Mutating a minibinder against a DUF952 domain-containing protein

The target was a DUF952 domain-containing protein from the Terrabacteria group.

Target sequence: MSVATGPAADERVTYLHLVPEPVWRANQREEYFPEAFDREGFIHCTIGDAELIAAANRFYVEDPRSFLVLTLDPARITSPVTIEDPRSVFPHIFGPLNRDAVIGTRRMSRDAGGTFLSIEPAGPMEQ

Starting binder sequence: MSPRLRRIIRLLRAFFRARGYRLRVEGDRVYLSPIPNEGAGVELTEAQLERMAAYVRRKEARQ

Computed backbone of the complex, before any changes:
Amino acid sequence: MSVATGPAADERVTYLHLVPEPVWRANQREEYFPEAFDREGFIHCTIGDAELIAAANRFYVEDPRSFLVLTLDPARITSPVTIEDPRSVFPHIFGPLNRDAVIGTRRMSRDAGGTFLSIEPAGPMEQ
Amino acid sequence: MSPRLRRIIRLLRAFFRARGYRLRVEGDRVYLSPIPNEGAGVELTEAQLERMAAYVRRKEARQ
């Protein structure tokens, strides 16, 4: 007979991180520090696509670059993480992101005015 | 604690203080917490401290 539920174990949470595509592609190190780390002292993440789209529109509408969305497995993140916000949807990573924590990559779509609309599959990738 | 690690902690203490965080040393353990410090914060290992110090030194060298 199977055990019916493990409470938190059945709902794996992934973290999402927004990065300009040229920043991600230029990084040749196994350790990644986003541009904002210098200003903030941590790496911003969100839980859930809707939260990421909202953050993108709040902070990045004026940035004309293409943006990637990194999907992170929290169990693989080697730097310490806190979630101190009341809604528990904004993880902060205090240190570099190890690249093997990235389990997927998607793209932000935008309209002509720069508004972020949706997170799409990455599509065919050229090297 | 080694002289190298003390230099790393001094560098990172300045970096994090400017960003609203306190780096605390308690015995041989190092913790990072927001200001004002309402809790224990997160513990940072020597390896994590070294990686962040290397980042901060690279940023300073670009100037």
């Amino acid at each position: 007979m199977s055990v019916a539920t493990g409470p938190a174990a059945d709902e794996r949470v992934t973290y999402l991180h927004l990065v300009p595509e040229p920043v991600w592609r230029a990084n040749q190190r196994e350790e990644y520090f986003p541009e904002a780390f210098d200003r903030e002292g941590f790496i911003h993440c969100t839980i859930g696509d809707a939260e990421l789209i909202a953050a993108a529109n709040r902070f990045y509408v004026e940035d004309p670059r293409s943006f990637l969305v990194l999907t992170l497995d929290p169990a693989r993140i080697t730097s310490p993480v806190t979630i101190e916000d009341p809604r528990s949807v904004f993880p902060h990573i205090f240190g570099p992101l190890n690249r093997d924590a990235v389990i997927g990559t998607r793209r932000m779509s935008r309209d002509a005015g720069g508004t972020f609309l949706s997170i799409e599959p990455a599509g065919p990738m050229e090297q | 604690m080694s002289p190298r690690l003390r230099r790393i902690i001094r560098l990172l203490r300045a970096f994090f203080r400017a960003r609203g965080y306190r780096l605390r040393v308690e015995g041989d353990r190092v913790y990072l917490s927001p200001i004002p410090n309402e809790g224990a914060g997160v513990e940072l290992t020597e390896a994590q401290l070294e990686r962040m110090a290397a980042y901060v030194r690279r940023k300073e060298a670009r100037q």

All structures and effects on binding described here were predicted by computation, and none was measured.

Trial 1, G41→A/L44→F, was predicted to be advantageous and became the baseline. The binder's A41, in a loop, made no lasting contact, while F44 in strand 3 rested on target P80 as leucine had. Helix 2 gained contacts, including a hydrogen bond from R51 to the target's T78 backbone, and helix 1 lost some. An aromatic ring suits a proline surface, but the two mutations were not tested separately.

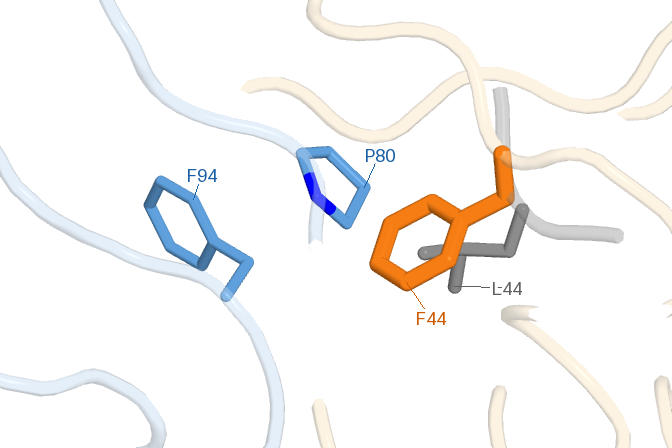
L44→F beside target P80 and F94, with the old side chain gray, the new one orange and target residues blue. Here and below, any dashes link polar atoms that lie close in one sampled model; only those that persist from model to model count as bonds in the text.

Trial 2, R51→A, ranked far worse. From helix 2, the arginine had formed a salt bridge with target E31, bonded to the T78 backbone and leaned on P96. Alanine could supply neither polar interaction, and it lay against target R39 and E40 in a different binding pose. R51 therefore seemed to help fix the binder's orientation.

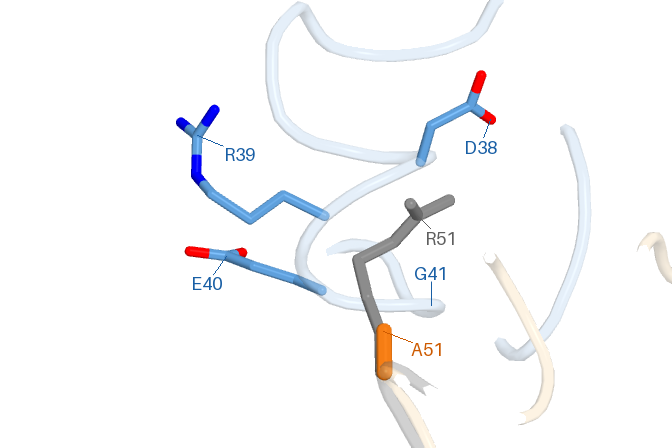
R51→A near target D38, R39, E40 and G41, with the old binder overlaid on the new pose.

In trial 3, Y55→F/R58→L was predicted to be severely damaging. Both positions lie in helix 2. Y55 had packed against target F33 and F37, whereas F55 met F42, H92 and F94 instead. R58 had only grazed target F33, and leucine found no steady partner. The ring had left its original site, though either mutation could have been responsible.

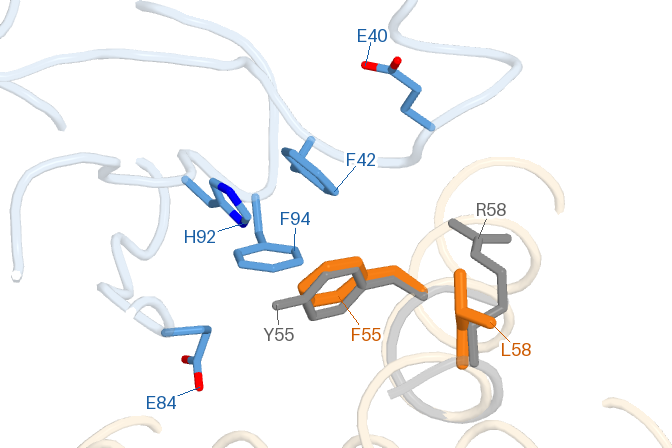
Y55→F/R58→L near target E40, F42, E84, H92 and F94, with the old binder overlaid on the new pose.

R19→H, in trial 4, ranked worse. This helix 1 position kept its hydrogen bond to the target's D38 backbone, added one to the R39 backbone and touched more of the surrounding segment, but lost its salt bridge with D38. Histidine is shorter and mostly neutral, so it probably suited this acidic patch less well despite the extra contacts.

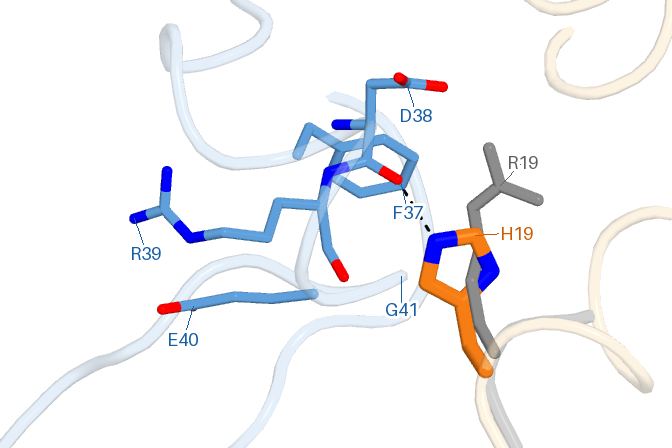
R19→H beside target F37, D38, R39, E40 and G41.

Trial 5 introduced Y21→R, which ranked better and was carried forward. The tyrosine in strand 1 had lain against target F42 and F94. Arginine kept the F94 contact and added a salt bridge with target E84, while binder F44 also reached F94. The likely benefit was that one side chain could both cover an aromatic ring and pair with a nearby acid.

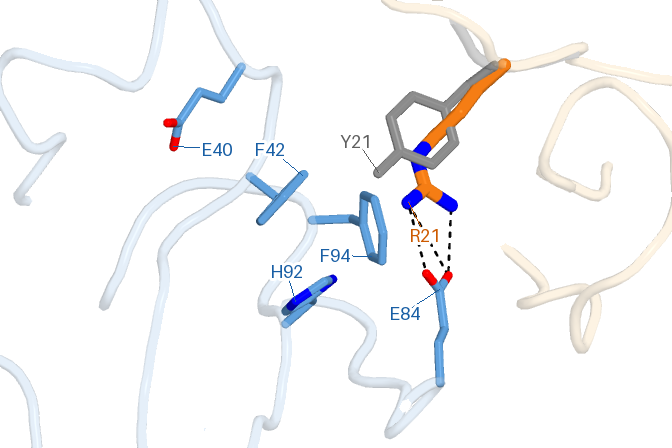
Y21→R among target E40, F42, E84, H92 and F94.

For trial 6, Q48→M/Y55→F/K59→L in helix 2, the prediction was heavily damaging. The mutations removed hydrogen bonds from Q48 and Y55 to the target's T78 and D38 backbones, along with K59's salt bridge to D38. The pose shifted, F55 slid toward target F94, G95 and P96, and binder R19 and R21 lost their salt bridges too. New nonpolar contacts apparently could not replace the polar ones that had held the binder in place.

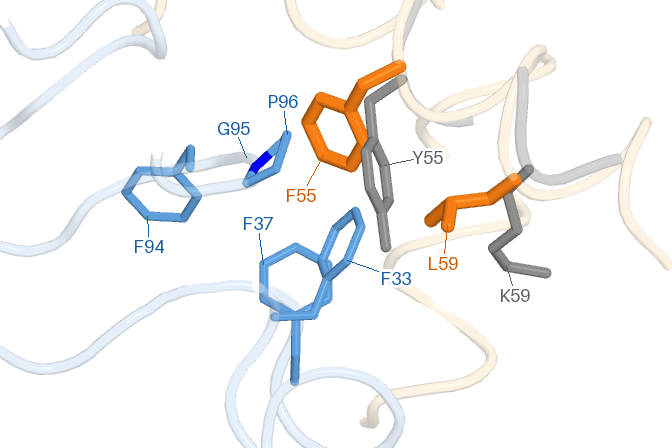
Y55→F/K59→L near target F33, F37, F94, G95 and P96, with the old binder overlaid on the new pose.

Trial 7, F15→M/Q48→H/Y55→N, ranked far below the baseline. In the baseline, F15 of helix 1 touched target G41, Q48 engaged T78 and P80, and Y55 covered F33 and F37. The variant could not be placed reliably on the target, so its contacts could not be read. Losing two aromatic rings was a plausible cause.

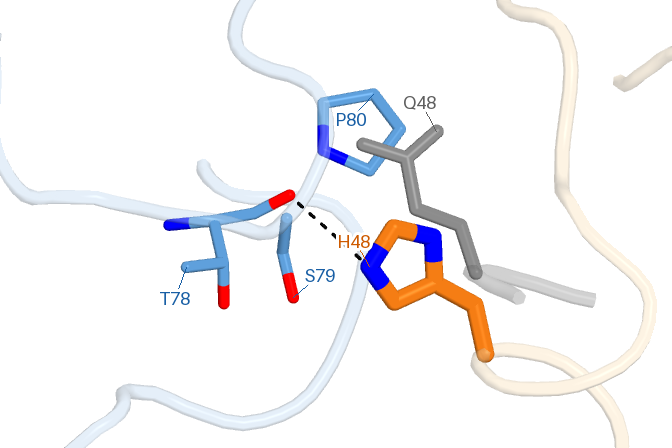
Q48→H beside target T78, S79 and P80.

The F16→L/F44→S pair of trial 8 was predicted to be very damaging. F16, in helix 1, had only brushed target G41 and F94, but F44 had rested on both P80 and F94. No dependable pose emerged. A small, polar serine would leave that nonpolar surface uncovered, although leucine might also have weakened the binder's own packing.

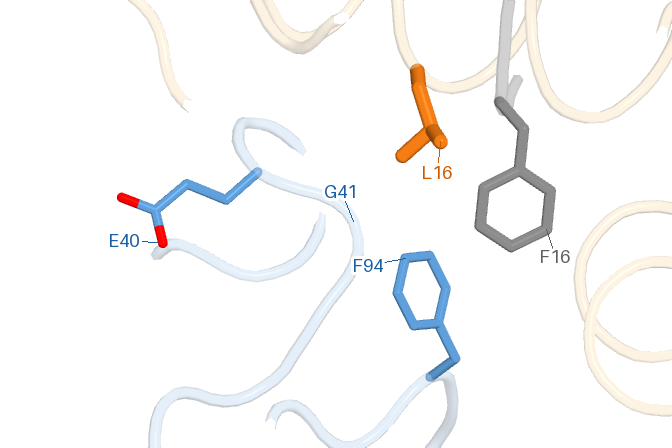
F16→L near target E40, G41 and F94.

Trial 9 combined R21→M/F44→L/R58→L and ranked worse. Methionine lay on target G41 and F94 but could not pair with E84, L44 held P80 without reaching F94, and L58 had no regular contact. Binder M52 also left target F37. The lost salt bridge may have outweighed the packing gained in helix 1.

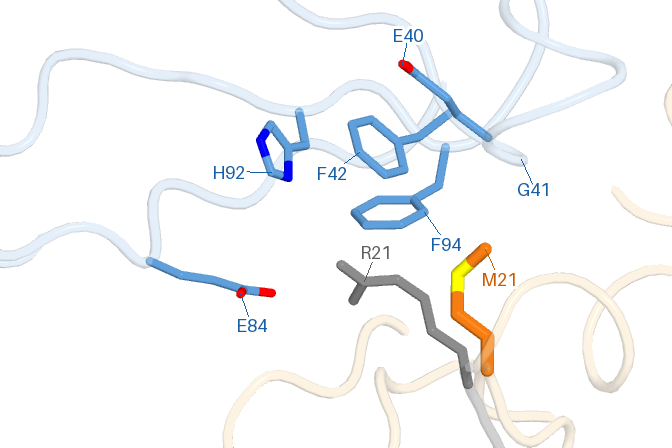
R21→M among target E40, G41, F42, E84, H92 and F94.

In trial 10, P36→E/F44→M was predicted to be tolerated, ranking about level with the baseline, which was retained. Loop position 36 had no stable contact before or after. M44 stayed on target P80 and gave up F94, suggesting that a large nonpolar side chain could serve there without being aromatic.

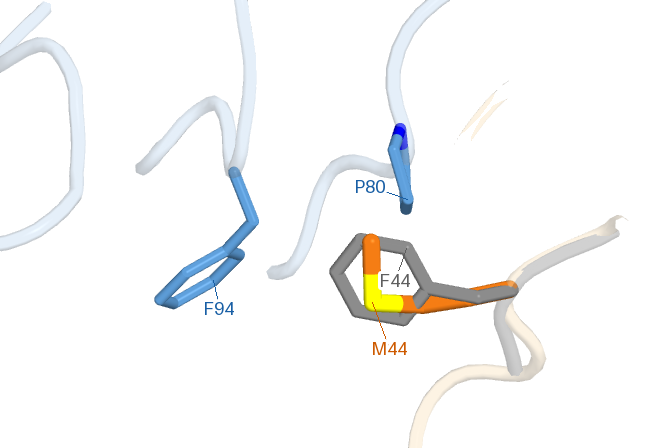
F44→M beside target P80 and F94.

R21→M/F44→L/Y55→F, tested in trial 11, ranked far worse. The salt bridge to target E84 and position 44's contact with F94 were again lost. F55 stayed on target F33 and F37 but lacked the hydroxyl that had bonded to the D38 backbone. Comparison with trial 9 suggested that this bond mattered when other interactions were weakened, though the variants also differed at position 58.

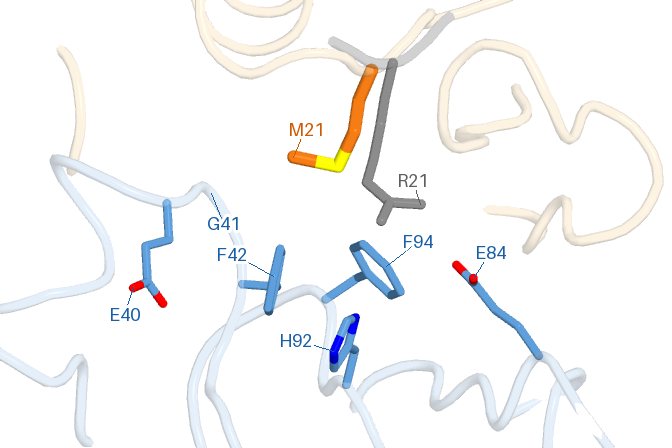
R21→M with target E40, G41, F42, E84, H92 and F94.

Trial 12, F16→W/D28→E/M52→V, was predicted to be advantageous, and all three mutations entered the baseline. Where phenylalanine had made only glancing contact, W16 formed a hydrogen bond to the target's G41 backbone, a bond that tryptophan's ring NH can donate. V52, in helix 2, kept target F37 but left G95, and the loop residue E28 made no lasting contact. Binder F15 and R21 gained target F37 and F42, respectively. The new bond was an attractive explanation, but its contribution was not isolated.

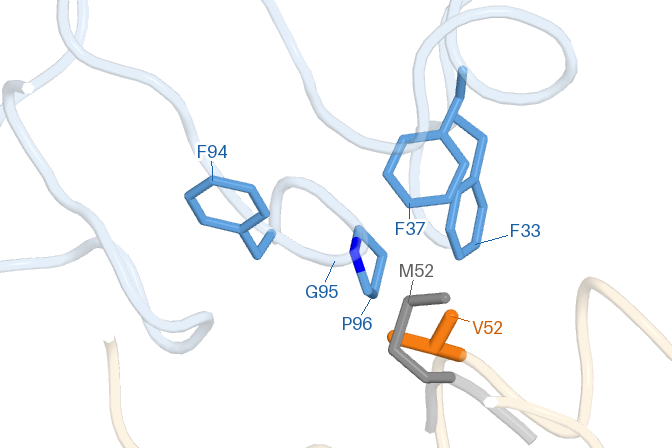
M52→V near target F33, F37, F94, G95 and P96.

Trial 13, R21→I/F44→M, ranked worse. Isoleucine packed against target G41, F42 and F94 but offered no charge to E84. M44 touched only P80, and binder R51 lost its hydrogen bond to target T78. Because M44 had been tolerated earlier, the loss of R21 was the likelier cause.

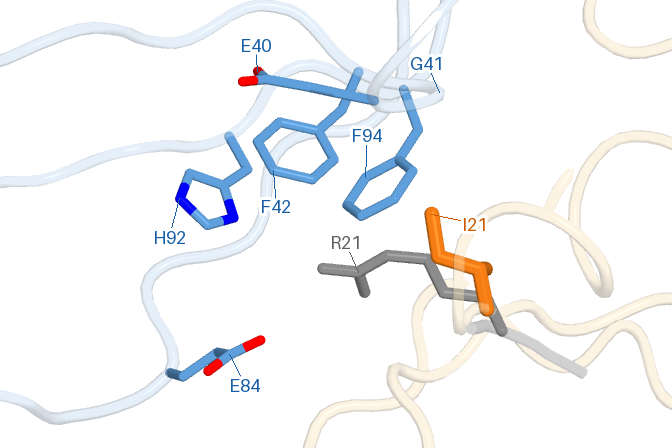
R21→I among target E40, G41, F42, E84, H92 and F94.

The prediction for trial 14, A40→N/F44→V/Y55→N, was strongly damaging. Loop residue A40 had scarcely touched target T82 and E84, whereas F44 had covered P80 and F94, and Y55 had covered F33 and F37. The variant had no trustworthy pose, perhaps because both nonpolar patches now faced much smaller side chains.

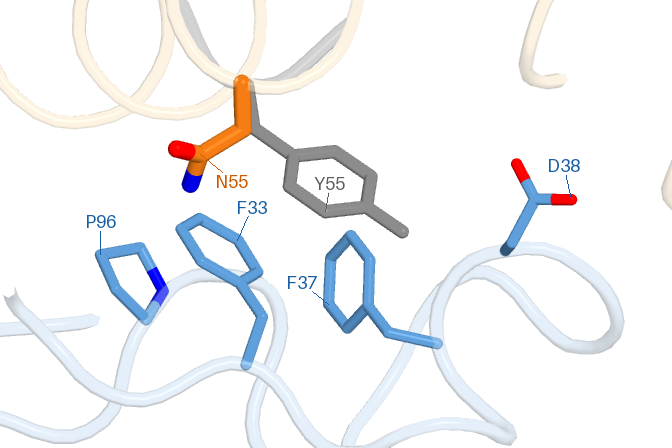
Y55→N near target F33, F37, D38 and P96, with the variant overlaid on the earlier design's pose.

In trial 15, V42→L/Q48→E/R51→E ranked much worse. L42, in strand 3, added target V81 and T82 to valine's contacts with P80 and F94. However, both glutamates lost the hydrogen bonds to target T78, and E51 placed a negative charge beside target E31, where arginine had formed a salt bridge. Turning attraction into repulsion probably contributed, consistent with the cost of removing R51 in trial 2.

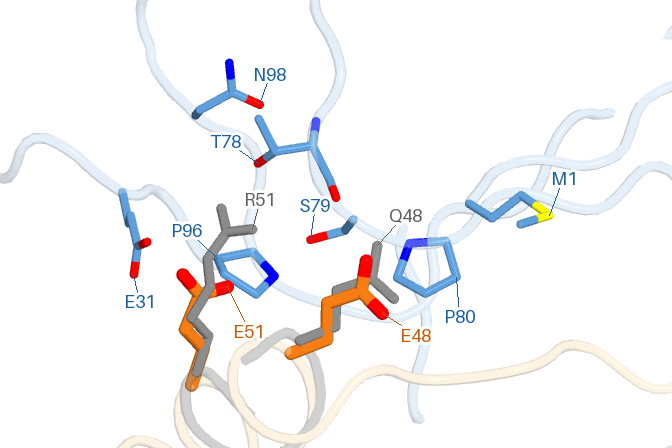
Q48→E/R51→E near target M1, E31, T78, S79, P80, P96 and N98.

Trial 16, R19→K/Y55→F, was predicted to be tolerated, with essentially no change in rank, and was not adopted. Lysine lost the salt bridge to target D38 but kept the backbone hydrogen bond and a positive charge near the acidic patch. F55 lost its own bond to D38 yet remained on F33 and F37. The tyrosine hydroxyl was thus dispensable in this setting, possibly because the rest of the interface held the ring in place.

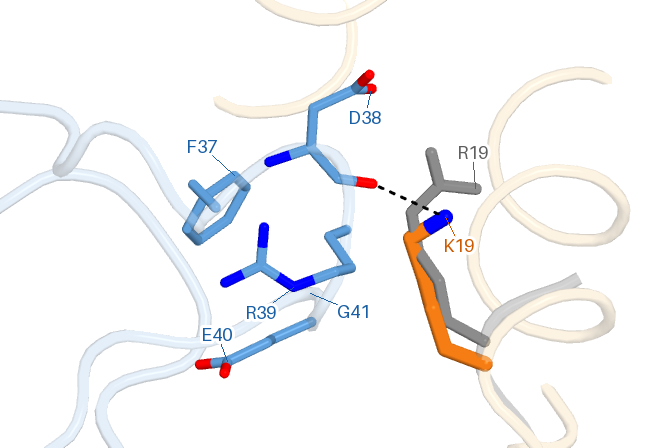
R19→K beside target F37, D38, R39, E40 and G41.

P34→R/Q48→Y/Y55→T, in trial 17, ranked far worse. P34, in strand 2, had made only marginal contact with target E84, while Q48 and Y55 had each supplied packing and a hydrogen bond to the target's backbone. The complex was too uncertain to interpret. As in trials 7 and 14, a small polar residue at position 55 accompanied the loss of a defined pose, but never as the sole mutation.

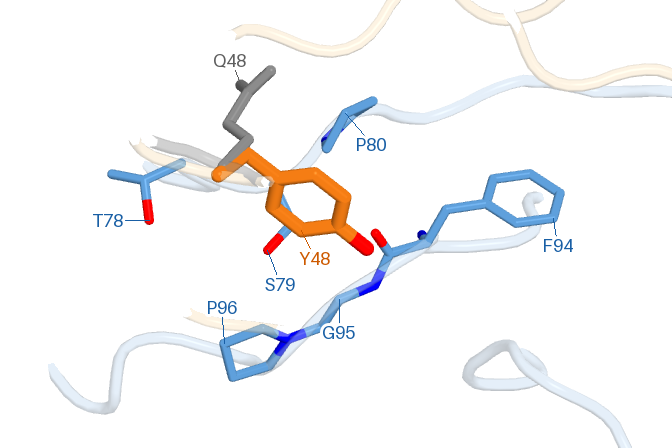
Q48→Y near target T78, S79, P80, F94, G95 and P96, with the variant overlaid on the earlier design's pose.

Trial 18, V42→H/E43→S in strand 3, was predicted to be damaging. Histidine kept target P80 and bonded to the V81 backbone but left F94, while position 43 only skimmed P80 in either form. Binder R51 lost its bond to target T78. The new hydrogen bond apparently did not repay these losses.

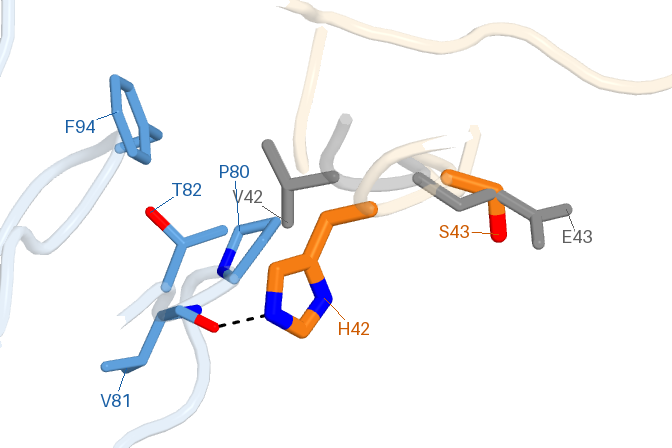
V42→H/E43→S beside target P80, V81, T82 and F94.

The best design came from trial 12 and carried F16→W/Y21→R/D28→E/G41→A/L44→F/M52→V. It ranked far better than the starting binder, and its interface was predicted with confidence.

Final binder sequence: MSPRLRRIIRLLRAFWRARGRRLRVEGERVYLSPIPNEGAAVEFTEAQLERVAAYVRRKEARQ

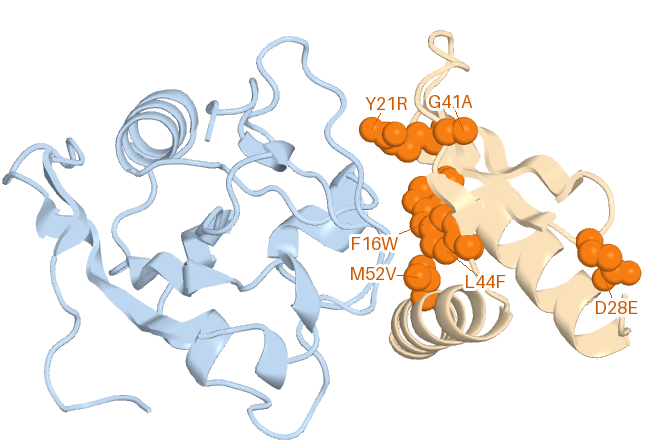
The final complex, with the target pale blue, the binder pale orange and side chains that differ from the start shown as orange spheres.

Overall, the predictions favored a binder that covered the target's nonpolar patches and met the neighboring acids with positive charge. Single mutations gave the clearest evidence, supporting R51 opposite target E31 and T78, R21 opposite E84 and F94, and R19 opposite D38, where lysine was also tolerated in one combination.

Combined mutations pointed to an aromatic residue at binder position 55 over target F33 and F37, with tyrosine the safer choice, and to phenylalanine or methionine at 44 over P80. Binder L32 and V42 covered target F94, and F15 and V52 covered F37. Q48 and W16 supplied hydrogen bonds to the target's T78 and G41 backbones, and K59 rested on D38.

The predictions disfavored small polar residues at 44 or 55, an acid or alanine at 51, and trading the charges at 19 and 21 or the polar contacts of helix 2 for additional packing.